Engineer: The target is a DUF2147 domain-containing protein from Beijerinckiaceae: MKRFLISTLAVLALGGIAHADPIGEWRVADGSATVQIKKCGSGICGFVASTKDAPGKDVKNPDPAKRNRSVLGIEVLISLKPNGDNIWSGYVYNAEEGQIYTATVSLAGQGVLRIDGCVPNGGICGHETWTRIK

The starting design is a 74-residue minibinder: SEFERNAAILQKRFDELYPRLDKADQKELTDKIDAVIDDAKANPRPGVEFLAFKKIWRTIVAMQKKLARKLGLQ

Where do they meet?

Analyst: Binder helices 1 and 3 gather around the target strand running from Gly123 to Gly126. Helix 3 also reaches target Val119, Tyr101 and the acidic loop residue Glu97. All structures and binding effects here are computed, and none has been tested experimentally.

Engineer: Each step modifies the best design so far, the parent sequence. The first combines E2M and F50M. Binder Glu2 and Phe50 both touch target Cys125 and Gly126, and Phe50 also meets Ile124. Agree or disagree: this variant binds better?

Analyst: Disagree; it is predicted to bind far worse, with no reliable placement on the target. Losing the aromatic ring may cost packing, but the two substitutions cannot be separated.

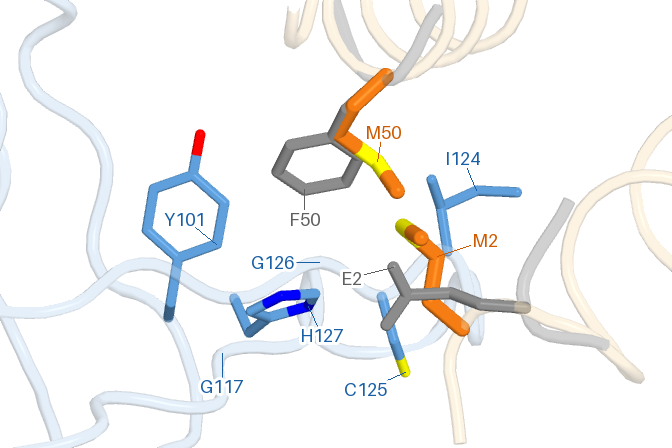
E2M and F50M are overlaid on the parent's pose near target Ile124, Cys125 and Gly126, with old side chains gray, new ones orange and target residues blue. Only one of the repeated predictions is pictured each time, with dashes for its possible hydrogen bonds; only those that persist from model to model count as bonds in the text.

Engineer: Binder Trp57 rests against target Val119 and Gly122. Might W57Y weaken binding?

Analyst: It is predicted to be stronger, in fact, so W57Y joins the parent sequence. Tyrosine keeps both contacts, while binder Arg13 gains a hydrogen bond to the target's Asn121 backbone and binder Lys54 reaches Val119. The smaller ring may let the helices settle closer.

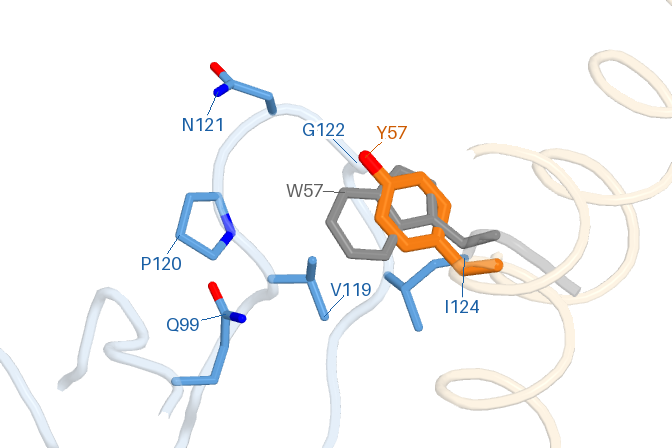
W57Y is shown with target Val119, Asn121 and Gly122.

Engineer: Binder Glu2 hydrogen-bonds to target His127 but lies near the like-charged Asp116, while binder Phe53 grazes target Ile124. Before I order E2K with F53Y, does the pair hurt?

Analyst: Yes, predicted binding suffers badly, and no dependable pose emerges. Lysine looks like a natural partner for aspartate, but this pair shows no benefit from it.

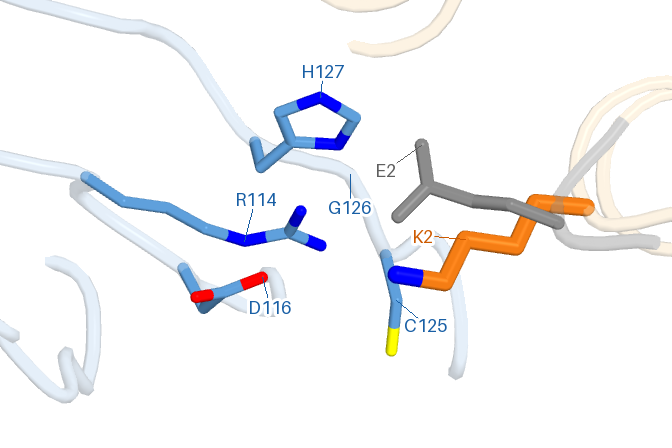
E2K is shown with target Arg114, Asp116 and His127.

Engineer: Binder Asn6, in helix 1, lies against target Ile124 and hydrogen-bonds to the Cys125 backbone. Does N6W hurt binding?

Analyst: Yes, severely in the prediction, which leaves the binder's position uncertain. Tryptophan probably crowds the strand and cannot reproduce the small amide's hydrogen bond.

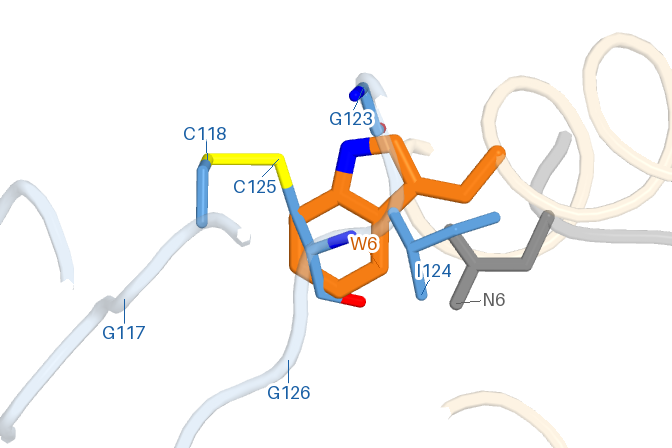
N6W is overlaid on the parent's pose near target Ile124 and Cys125.

Engineer: Return to binder Phe53, which only brushes target Ile124. Does F53Y alone make the binder stickier?

Analyst: No, it is modelled as less sticky. Tyrosine still only brushes Ile124. Binder Phe50 gains contact with target Tyr101, but binder Arg58 loses its salt bridge to target Glu97, so the hydroxyl may shift helix 3. The drop is milder than with E2K included, suggesting that lysine adds harm.

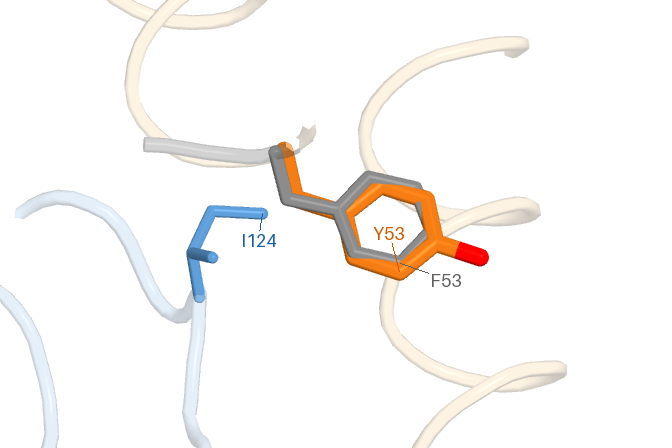
F53Y is shown beside target Ile124.

Engineer: Binder Ile9 sits against target Gly123 and Ile124. Does I9Q gain or lose affinity relative to the parent sequence?

Analyst: It loses a great deal of predicted affinity, with no convincing complex. A polar amide is probably a poor replacement for hydrocarbon against this nonpolar patch.

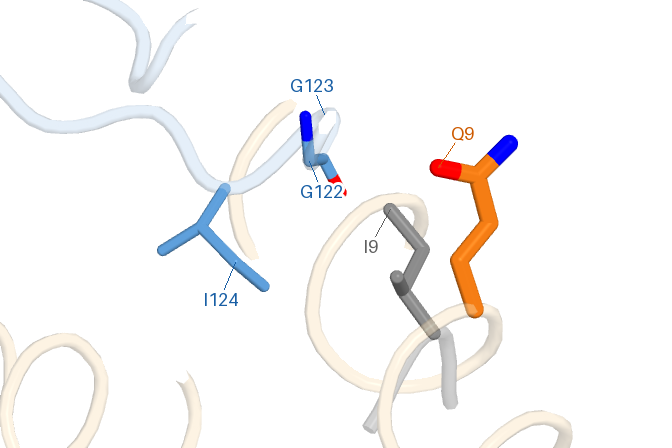
I9Q is overlaid on the parent's pose near target Gly122, Gly123 and Ile124.

Engineer: N6D with R58I changes binder Asn6, bonded to the target's Cys125 backbone, and binder Arg58, paired with target Glu97. I claim this binds better. Do you agree?

Analyst: I disagree; computed binding is far worse and the pose unresolved. Aspartate lacks the amide's hydrogen-bond donor, and isoleucine cannot form a salt bridge. Either could be responsible.

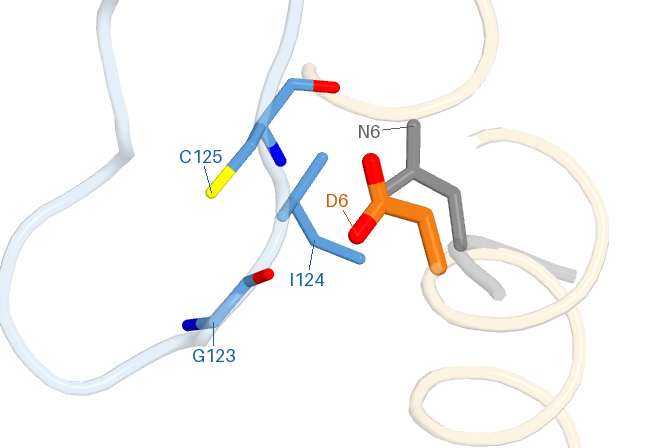
N6D is overlaid on the parent's pose near target Gly123, Ile124 and Cys125.

Engineer: Given how lightly binder Phe53 touches target Ile124, I wonder whether F53R makes a weaker binder.

Analyst: Yes, a far weaker one is predicted, without a trustworthy pose. Both more polar replacements fare poorly, so phenylalanine may support the binder's own hydrophobic packing. Its target contact alone does not explain this.

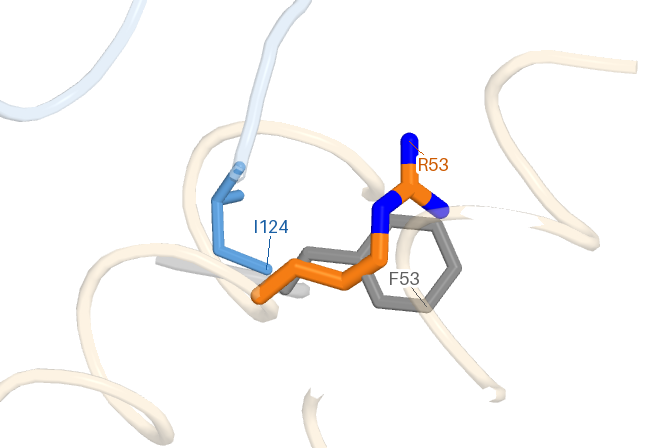
F53R is shown beside target Ile124.

Engineer: Binder Asn6 contacts target Ile124 and Cys125, and binder Tyr57 covers target Val119 and Gly122. Before N6Y with Y57N goes on the order sheet, does it hurt?

Analyst: Yes, modelled binding suffers greatly, and no clear docking arrangement appears. Crowding at position 6 and losing the ring at 57 are both plausible causes.

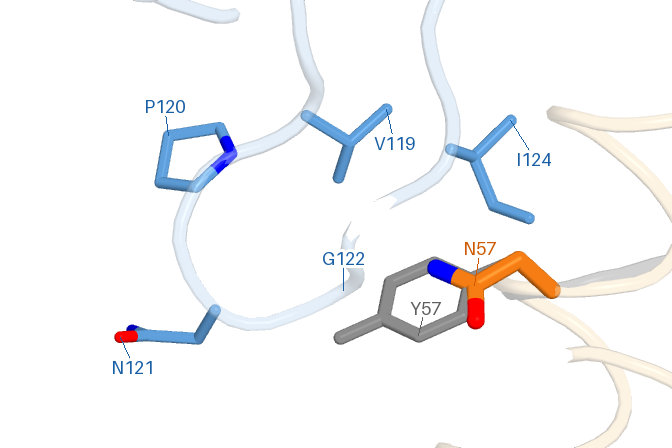
Y57N is overlaid on the parent's pose near target Val119 and Gly122.

Engineer: N6Q keeps an amide where binder Asn6 meets the target's Cys125 backbone. Does it hurt binding?

Analyst: Yes, predicted binding falls sharply, with no reliable pose. Glutamine is just one methylene longer, which suggests that reach matters here as well as chemistry.

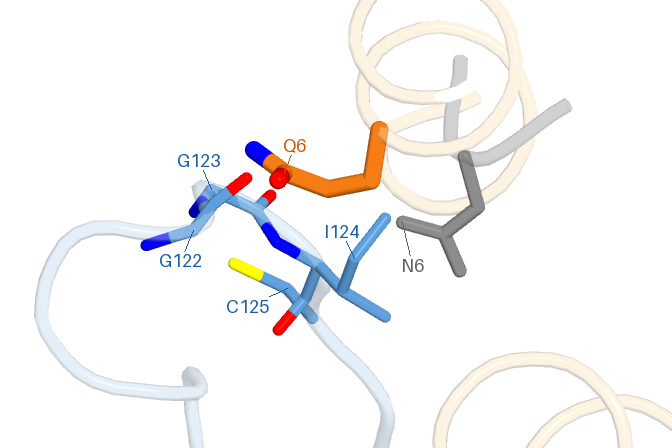
N6Q is overlaid on the parent's pose near target Ile124 and Cys125.

Engineer: Binder Lys41, in helix 2, has no lasting target contact. Binder Lys54 forms a salt bridge with target Glu97 and touches Tyr101 and Val119. Do K41E and K54A together make the binder stickier?

Analyst: Yes, much stickier by prediction, and both enter the parent sequence. Ala54 keeps only the Tyr101 contact, and binder Arg13 loses its bond to target Asn121. However, binder loop residue Arg45 gains salt bridges to target Asp30 and Glu96. A smaller residue at 54 may allow a closer approach, or the charge reversal at 41 may redirect the loop; neither can be credited alone.

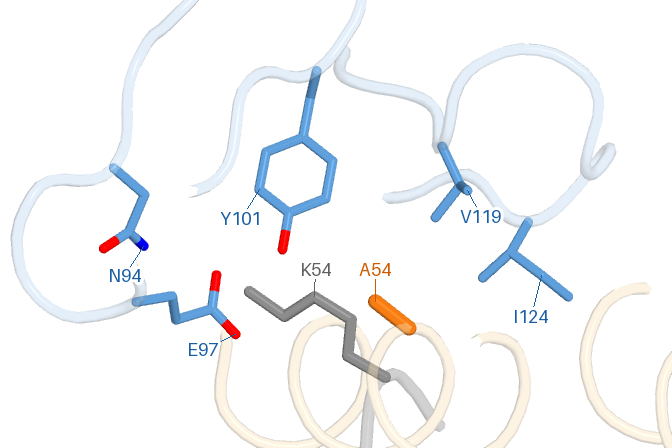
K54A is shown with target Glu97, Tyr101 and Val119.

Engineer: Binder Glu49, in helix 3, makes no persistent target contact. Does E49D gain or lose affinity?

Analyst: Neither; predicted affinity is about the same, so the parent sequence stays. Aspartate also has no steady partner and keeps the charge, which may explain the tolerance, although binder Leu51 loses contact with target Glu97.

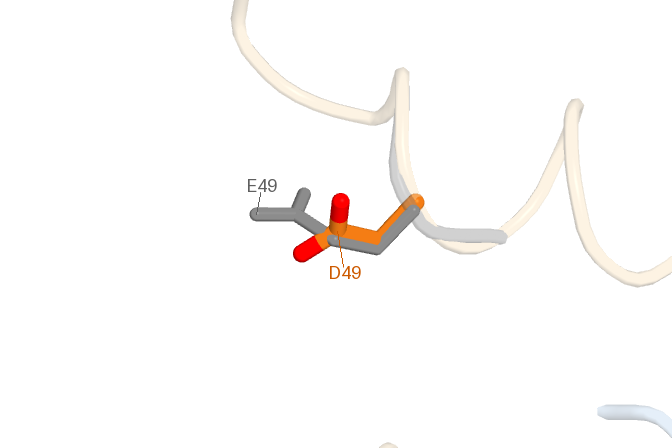
E49D is shown with no target residue close enough to draw.

Engineer: Binder Phe50 nestles among target Tyr101, Gly117, Ile124, Cys125 and Gly126. Agree or disagree: F50L binds better than the parent sequence?

Analyst: Disagree; it is expected to bind far worse. Leucine retains only Cys125 and Gly126. Other contacts go too, including binder Arg58's hydrogen bond to target Tyr101, and a new salt bridge from binder Lys55 to target Glu97 does not compensate. The broad ring apparently spans a surface that leucine cannot.

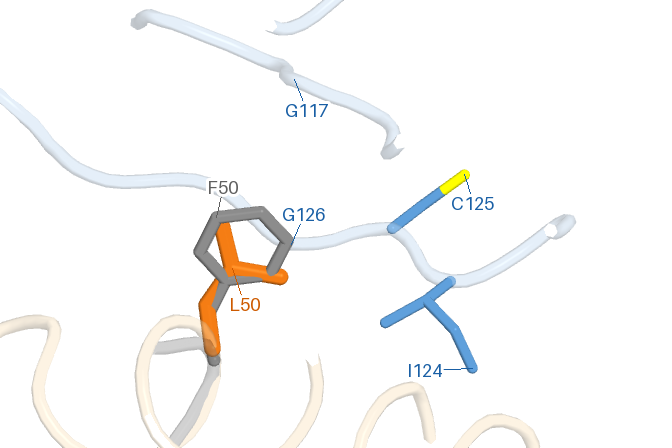
F50L is shown near target Gly117, Ile124, Cys125 and Gly126, with the parent overlaid on the new pose.

Engineer: Binder Leu71, late in helix 3, has no stable target contact. Might L71E make a weaker binder?

Analyst: Not weaker, just about equivalent in the prediction, and it is not carried forward. Glutamate does not engage the target either, probably because this position lies outside the interface.

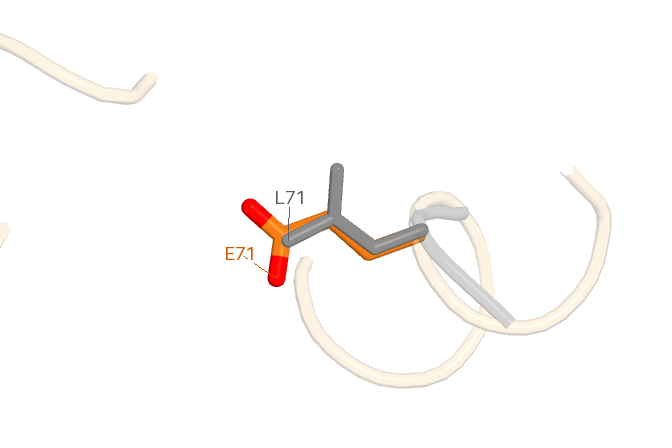
L71E is shown with no target residue near enough to include.

Engineer: Binder Glu2 touches target Gly126 and His127 near Asp116, and binder Ile9 touches target Gly123 and Ile124. Before I order E2R with I9M, does it hurt?

Analyst: Yes, computed binding suffers heavily. Arg2 keeps the hydrogen bond to target His127 and forms a salt bridge with Asp116, but now sits near the positive target Arg114. Met9 loses the Ile124 contact. Exchanging one repulsion for another, losing hydrophobic packing, or both could account for the drop.

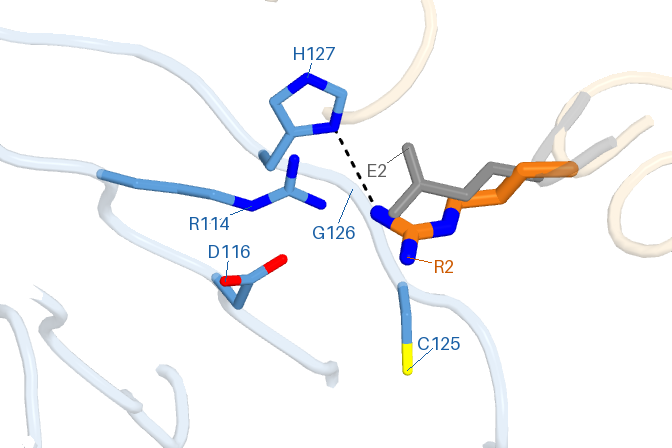
E2R is shown with target Arg114, Asp116 and His127.

Engineer: Binder Tyr57 now touches target Val119, Gly122 and Ile124 and hydrogen-bonds to the Asn121 backbone. Does Y57H hurt binding?

Analyst: No, predicted binding is essentially unchanged, and the parent sequence keeps tyrosine. Histidine holds only Val119, but binder Arg13 bonds to the target's Gly122 backbone and binder Lys55 pairs with target Glu97, perhaps offsetting the losses.

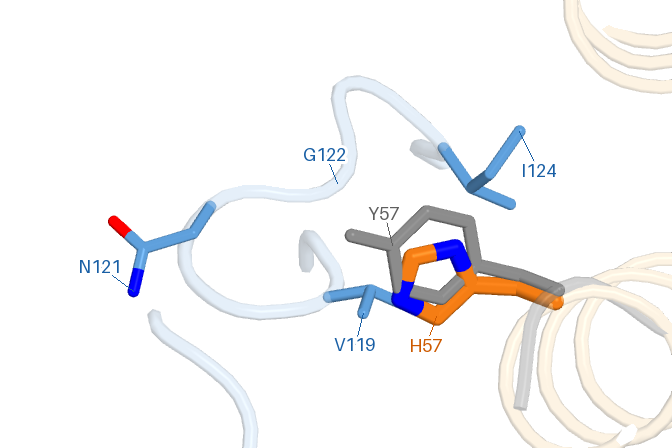
Y57H is shown with target Val119, Asn121, Gly122 and Ile124.

Engineer: Which design is best overall?

Analyst: The one carrying K41E, K54A and W57Y, predicted to bind far better than the start: SEFERNAAILQKRFDELYPRLDKADQKELTDKIDAVIDDAEANPRPGVEFLAFAKIYRTIVAMQKKLARKLGLQ

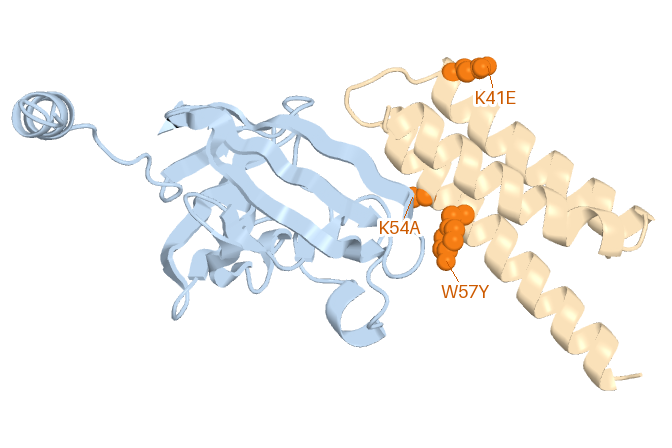
The final complex shows the target in pale blue and the binder in pale orange, with the K41E, K54A and W57Y side chains as orange spheres.

Engineer: What does this target want from a binder?

Analyst: The predictions favor close nonpolar packing around target Ile124, supplied by binder Ile9, Leu10 and the broad ring of Phe50, with the short amide of binder Asn6 bonding to the strand's backbone. At binder position 57, tyrosine or histidine suits target Val119. Binder Arg45 and Arg58 meet the target's acidic loops, and Ala54 with Glu41 is favored as a pair.

They argue against enlarging Asn6, making Ile9 or Phe53 more polar, or trading Phe50's ring for an aliphatic chain. Binder Glu2 is safest kept, although its replacements all come with a second substitution. Binder positions 49 and 71 tolerate the acidic substitutions tried, with no predicted gain.